# A nanobody against a Caballeronia host attachment protein

The starting design was a 113-residue nanobody that lay across the β-strands of its target, a host attachment protein from an unclassified Caballeronia, holding on mainly through CDR2 and CDR3. All structures here were computer models, and the effects on binding were predicted from them, not measured.

Target sequence: MTAITWVLAADDSRARIFETRGLKLDLRQIEELRNPAPRAPQSNERDRQFAKTVAEMLERSRVNHRFDRLRLAVEPRFLGTLREYLSIEIQKLVHEDASEDSAGMSARRPF

Starting nanobody: QVQLQESGGGLVQPGGSLRLSCAASGTNVRYSVNGWYRQAPGKERELVASIVDPEFTGYAESVEGRFTISRDNVKNTLYLQMNSLKPEDTAMYYCRDLVRQSWGQGTQVTVSS

Predicted starting complex, target first:
């Protein structure tokens, strides 16, 4: 069976899930979460609450077998916050998908 | 206040090539999900190519092997290299930032003898 891939596209204000089988076609948005708290300077608690909500959604979806692969397209500051709340199982999926053979193409990986 | 500006369209003969560009501002293409879409006359807009990161791209079956999506993170610009163009590739081409749900204005590609 063709693997189901989810792409999380997110920043501190919203998170969207796109689903595809193989990412070659059919990037369909299947979910959107919006941060209900208004953006404010130095609002670390706002960001942590939203990151926790996003991470909990991902874990529920993983446990319910909604996807086989996960890619992150997340604004870097929010990604740092989000990683604090990702389960170990979600983190393994992100690492596995990031391990491509791009290293031989002079690609840079700023992790 | 995302702005996307396509360029590089034009009239080309079958078998020819074009490179489309999409200059972005108000978003960072490096940390986004981007796509090229097209809309032919009388048809719905369709996804042609997508990029999540340099190692994870996707293509419509009708263009696979002929089109290549890429990006230049320094110039904050997306590209679509279109080779071996066919009359059925005639369409308005749009770039999109899927994180921000933003569209460019479009650039016309016409493949005709």
């Amino acid at each position: 069976m063709t693997a189901i891939t989810w792409v999380l596209a997110a920043d501190d204000s919203r998170a969207r899930i796109f689903e595809t089988r193989g990412l070659k076609l059919d990037l369909r948005q299947i979910e959107e979460l919006r941060n209900p708290a208004p953006r404010a300077p130095q609002s670390n608690e706002r960001d942590r609450q939203f990151a926790k909500t996003v991470a909990e959604m991902l874990e529920r979806s993983r446990v319910n077998h909604r996807f086989d692969r996960l890619r992150l397209a997340v604004e870097p500051r929010f990604l740092g916050t989000l990683r604090e709340y990702l389960s170990i199982e979600i983190q393994k999926l992100v690492h596995e998908d990031a391990s491509e053979d791009s290293a031989g193409m002079s690609a840079r990986r700023p992790f | 206040q995302v702005q996307l500006q396509e360029s590089g369209g034009g009239l080309v003969q079958p078998g020819g090539s074009l490179r489309l560009s999409c200059a972005a501002s108000g978003t960072n293409v490096r940390y986004s999900v981007n796509g090229w879409y097209r809309q032919a006359p009388g048809k719905e807009r369709e996804l042609v190519a997508s990029i999540v990161d340099p190692e994870f791209t996707g293509y419509a079956e009708s263009v696979e092997g002929r089109f290549t999506i890429s990006r230049d993170n320094v110039k904050n610009t997306l590209y679509l290299q279109m080779n071996s163009l066919k009359p059925e590739d005639t369409a308005m081409y749009y770039c999109r930032d899927l994180v921000r749900q933003s569209w460019g204005q479009g650039t016309q590609v016409t493949v005709s003898s």

Numbering runs sequentially along each chain and follows no antibody scheme. In CDR3, binder L98 and V99 rested on target F18 and A9, while binder R100 paired with target D11. In CDR2, binder V52 covered target V7, and binder D53 and F56 converged on target R71. Binder Y31 in CDR1 met target P76, and framework residues L47 and E64 reached the target loop carrying K24 and L25.

## Y59W

The first candidate enlarged binder Y59, a CDR2 residue that only grazed target L23, K24 and L25. It ranked about level with the starting design, which remained the parent. The nanobody shifted its seat, yet tryptophan still only brushed target L25, so the larger ring apparently found little to grip.

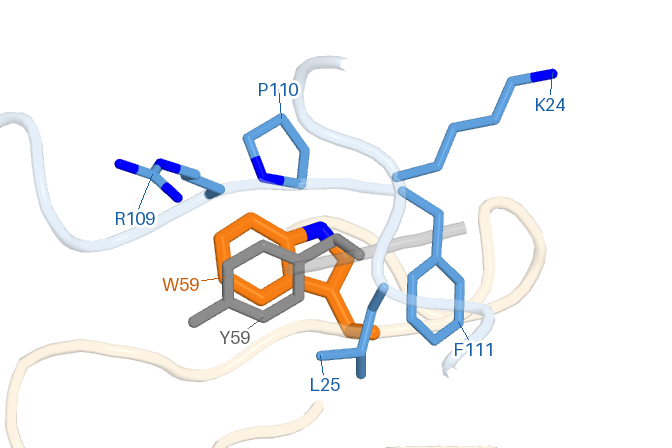
Y59W near target K24, L25 and R109 to F111, with the old side chain in gray, the new one in orange and target residues in blue. Here and below, any dashes link polar atoms that lie close in one sampled model; a bond that most other predictions lack is treated as absent in the text.

## V99M

Binder V99 sat against target A9 and made a backbone hydrogen bond to target R16. Methionine here was predicted to improve binding greatly, and this candidate became the parent. M99 kept the hydrogen bond and extended over target A9, A10, D11 and R14. Its long, flexible side chain probably covered strand surface that valine was too short to reach.

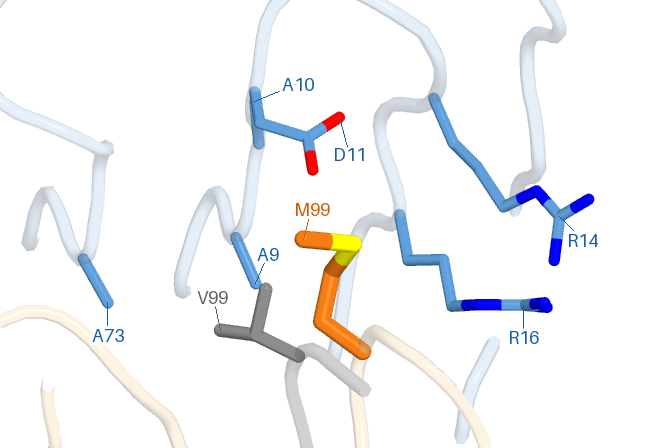
V99M with target A9, A10, D11, R14 and R16.

## Y59W on the V99M parent

Tryptophan again replaced binder Y59, which in this parent lightly touched target L25. The ranking hardly moved, and the substitution was dropped. This time W59 lay against target R108, R109 and P110, with main-chain hydrogen bonds to R109 and F111. These residues form the end of the target chain, which may be too mobile to offer a useful hold.

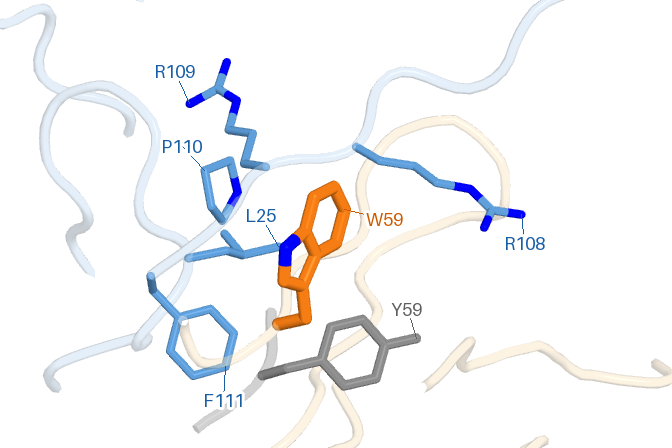
Y59W with target L25 and R108 to F111.

## R100Q

Binder R100, the salt-bridge partner of target D11, was changed to glutamine. The candidate ranked lower than the parent. Q100 made no consistent contact with the target, suggesting that a shorter, neutral side chain could not replace arginine's reach and positive charge.

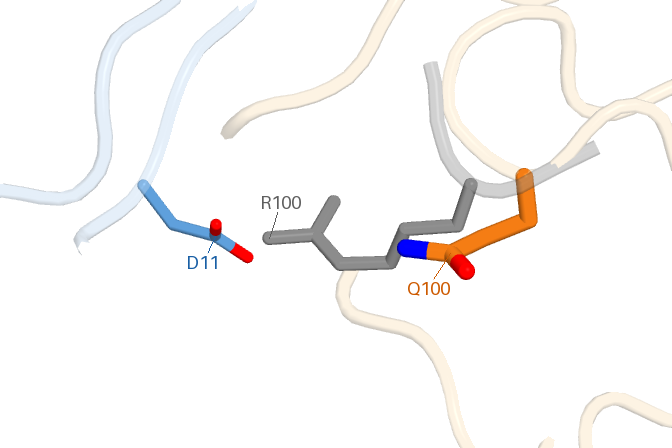
R100Q beside target D11.

## M99W

Tryptophan took the place of binder M99, which spanned target A9, A10, D11 and R14. This candidate came out far behind in the prediction. W99 retained those contacts and the backbone hydrogen bond and added packing on target R16, while binder S50 and F56 gained contacts with target L25. The contacts did not explain the loss, though a rigid indole may have fitted these strands less comfortably than methionine.

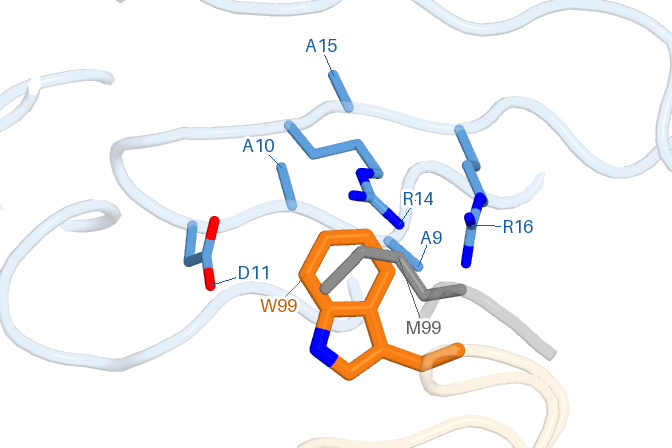
M99W with target A9 to D11 and R14 to R16.

## D53E

Binder D53 formed a salt bridge with target R71, and glutamate lengthened it by a methylene group. The substitution was predicted to be harmless but offered no gain, so the parent stood. E53 made the same bridge, implying that charge mattered more than exact length.

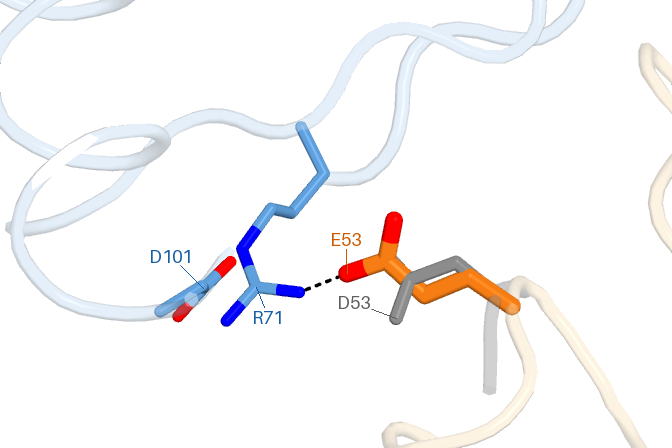
D53E with target R71 and D101.

## L98Q

Binder L98, which leaned on the ring of target F18, became glutamine, similar in size but polar. The substitution was expected to reduce affinity sharply. The nanobody could no longer be placed reliably on the target, leaving no new contacts to interpret. An amide was plausibly a poor partner for the aromatic surface, since burying it sacrifices hydrogen bonds to water.

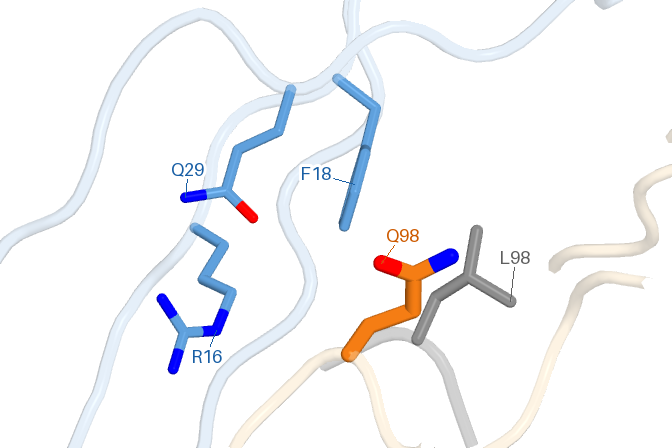
L98Q with target R16, F18 and Q29.

## V33A

In CDR1, binder V33 made only glancing contact with target V7, A9, L27 and A73. Trimming it to alanine was predicted to impair binding severely. A33 still skimmed target V7 and A73, but binder F56 lost its packing on target V7, as did binder M99 on target R14. Valine therefore seemed to support the seating of both the other CDRs.

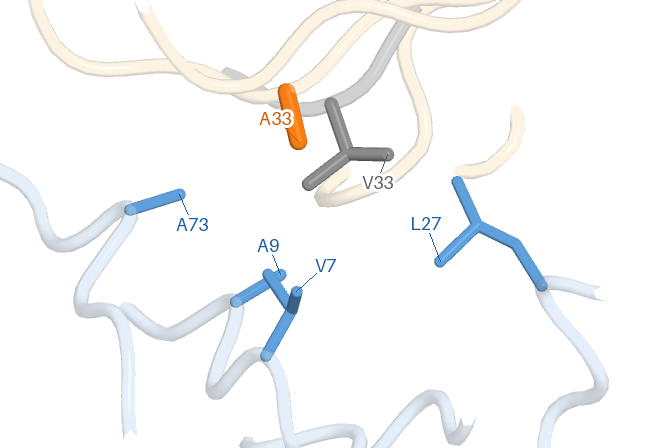
V33A with target V7, A9, L27 and A73.

## G58N

Asparagine added a side chain at binder G58, which lay just within reach of target L25. The candidate came out behind the parent in the prediction. N58 did settle against target L25, so the contacts gave no clear reason. Glycine's backbone freedom may have mattered, or a polar amide may have suited the leucine poorly.

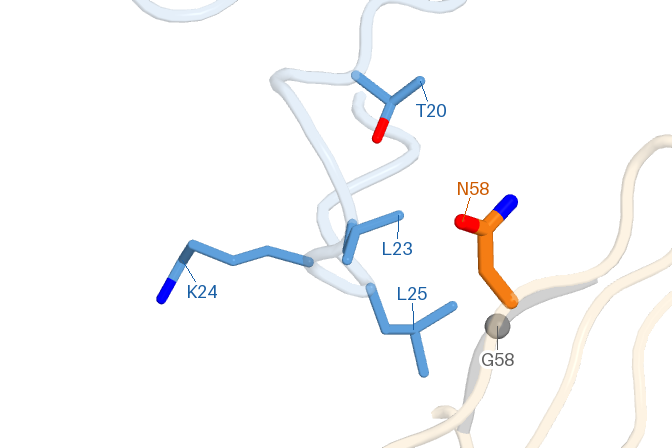
G58N with target T20, L23, K24 and L25.

## Q101S

Binder Q101, which both hydrogen-bonded to target R16 and lay against it, was shortened to serine. This was predicted to be harmful. S101 kept a hydrogen bond, and binder L98 gained a backbone hydrogen bond to the same arginine, but the packing disappeared. Glutamine's length probably contributed something that hydrogen bonding alone could not.

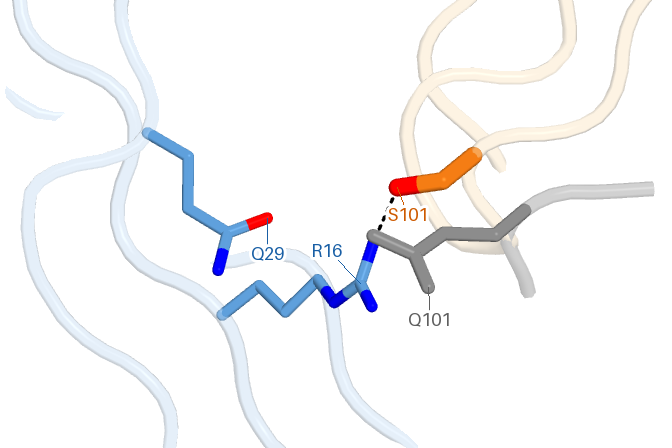
Q101S with target R16 and Q29.

## Y31I

Isoleucine replaced binder Y31, which rested on target P76 in a helix. The candidate ranked far lower than the parent. I31 contacted both E75 and P76 of the target, so simple loss of contact was not the explanation. Aromatic rings often stack well on proline, and a branched aliphatic side chain may have been unable to imitate that.

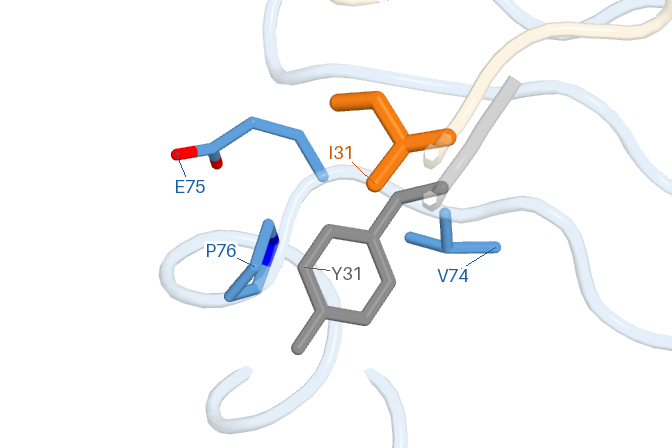
Y31I with target V74, E75 and P76.

## F56D

Binder F56 covered target T5, V7 and R71 on the strands. Aspartate in its place was predicted to be very harmful. D56 formed a salt bridge with target R71, but the ring's packing was gone and binder D53 lost its own bridge to that arginine. The candidate seemingly gave up nonpolar contact merely to exchange one ion pair for another.

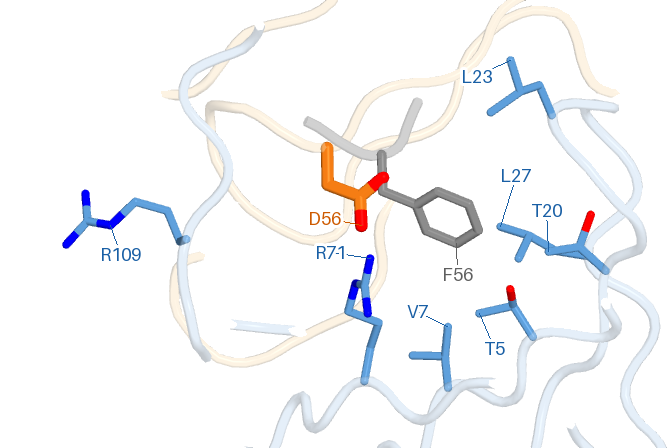
F56D with target T5, V7, T20 and R71.

## F56L

The same binder ring, lying over target T5, V7 and R71, was next exchanged for leucine. This candidate ranked higher and became the parent. Of those contacts, L56 kept only target R71. Elsewhere, binder P54 met target E100, binder E55 hydrogen-bonded to target H95, and the binder's own framework R71 formed a salt bridge with target E100. A smaller side chain that stayed nonpolar may have let CDR2 and its surroundings settle more favorably.

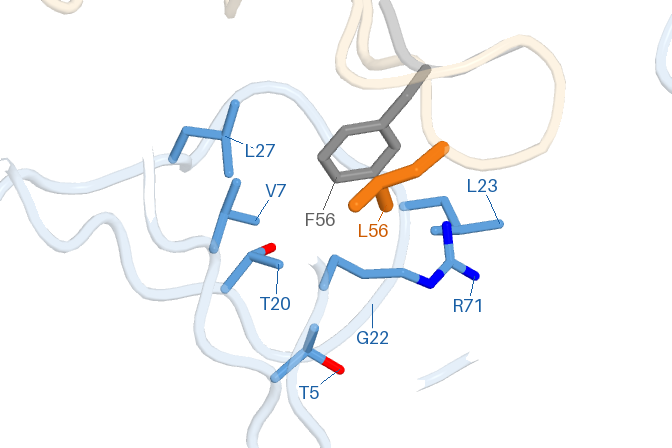
F56L with target T5, V7, T20 and R71.

## S50V

Binder S50 in CDR2, in faint contact with target L25 and L27, became valine. The substitution was expected to enhance affinity and was carried forward in the new parent. V50 nestled against both leucines, which probably preferred its methyl groups to a hydroxyl. Binder R30 also gained packing on target E100 and a salt bridge with target D101, although binder E55 came close to the similarly charged target D97.

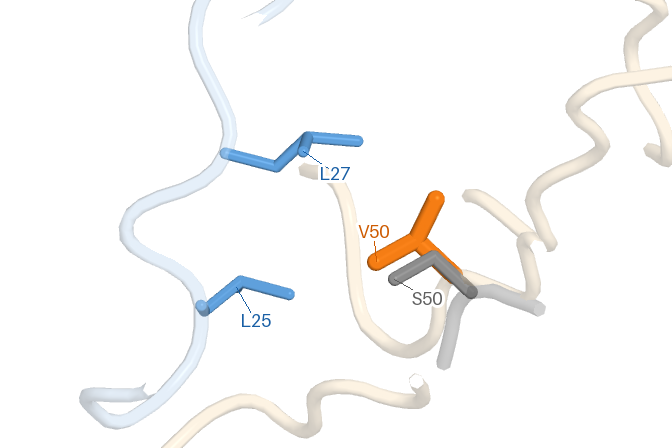
S50V with target L25 and L27.

## Y59H

Histidine was tried at binder Y59, then at the fringe of target K24 and L25. Predicted binding was essentially unchanged, and the parent was retained. H59 touched the same residues just as lightly. Together with the tryptophan candidates, this suggested that the choice of ring here mattered little.

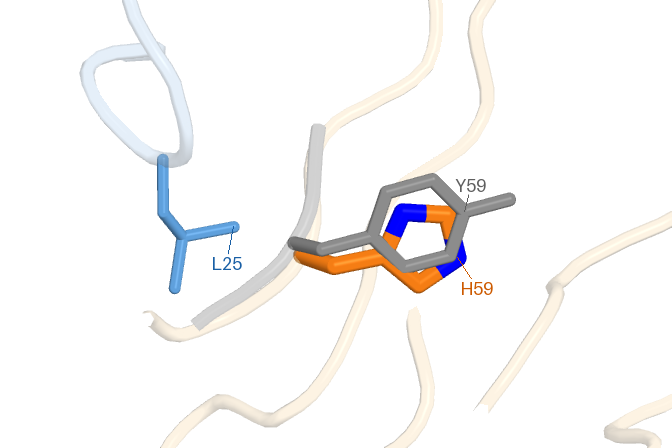
Y59H beside target L25.

## L98V

Binder L98, still against target F18, was shortened to valine. The candidate fell far behind in the prediction. V98 maintained that contact, but packing was lost between binder V33 and target F18, binder L47 and target L25, and binder L56 and target T20. Taken with L98Q, this suggested that the position needed leucine's length and shape as well as its nonpolar character.

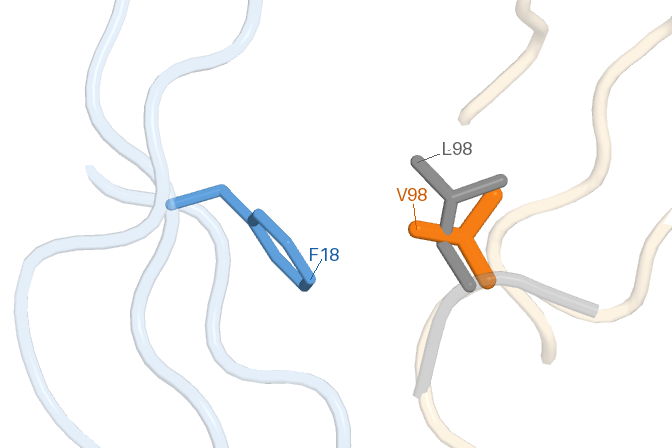
L98V beside target F18.

## The final design: S50V+F56L+V99M

The best design combined S50V+F56L+V99M. It ranked far higher than the starting nanobody, and its interface was predicted with confidence.

Final nanobody: QVQLQESGGGLVQPGGSLRLSCAASGTNVRYSVNGWYRQAPGKERELVAVIVDPELTGYAESVEGRFTISRDNVKNTLYLQMNSLKPEDTAMYYCRDLMRQSWGQGTQVTVSS

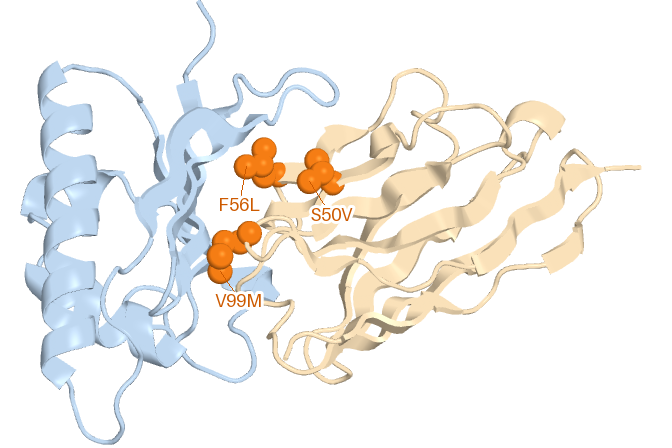
The final complex, with the target in pale blue, the binder in pale orange and the side chains of S50V+F56L+V99M as orange spheres.

## What this target wanted from a binder

The predictions favored nonpolar side chains sized to their sites. In CDR3, that meant leucine at binder position 98 against target F18 and methionine at 99 across target A9 to D11, R14 and R16. In CDR2, it meant valine at 50 against target L25 and L27, and leucine at 56 against target T20 and R71. In CDR1, tyrosine at 31 was preferred on target P76, with valine at 33 apparently supporting the other loops.

Among polar contacts, the predictions favored binder R100 opposite target D11 and binder Q101 along target R16. Either acidic residue served at binder position 53 opposite target R71, and position 59 tolerated each ring tried.

The changes to avoid, as modelled, were a polar replacement at binder position 98, an acid at 56, shortening at 33, 98 or 101, loss of the ring at 31 or the charge at 100, tryptophan at 99 and asparagine at 58. Extra contacts alone did not reliably improve predicted binding, which appeared to depend more on each side chain's fit and its effect on the rest of the interface.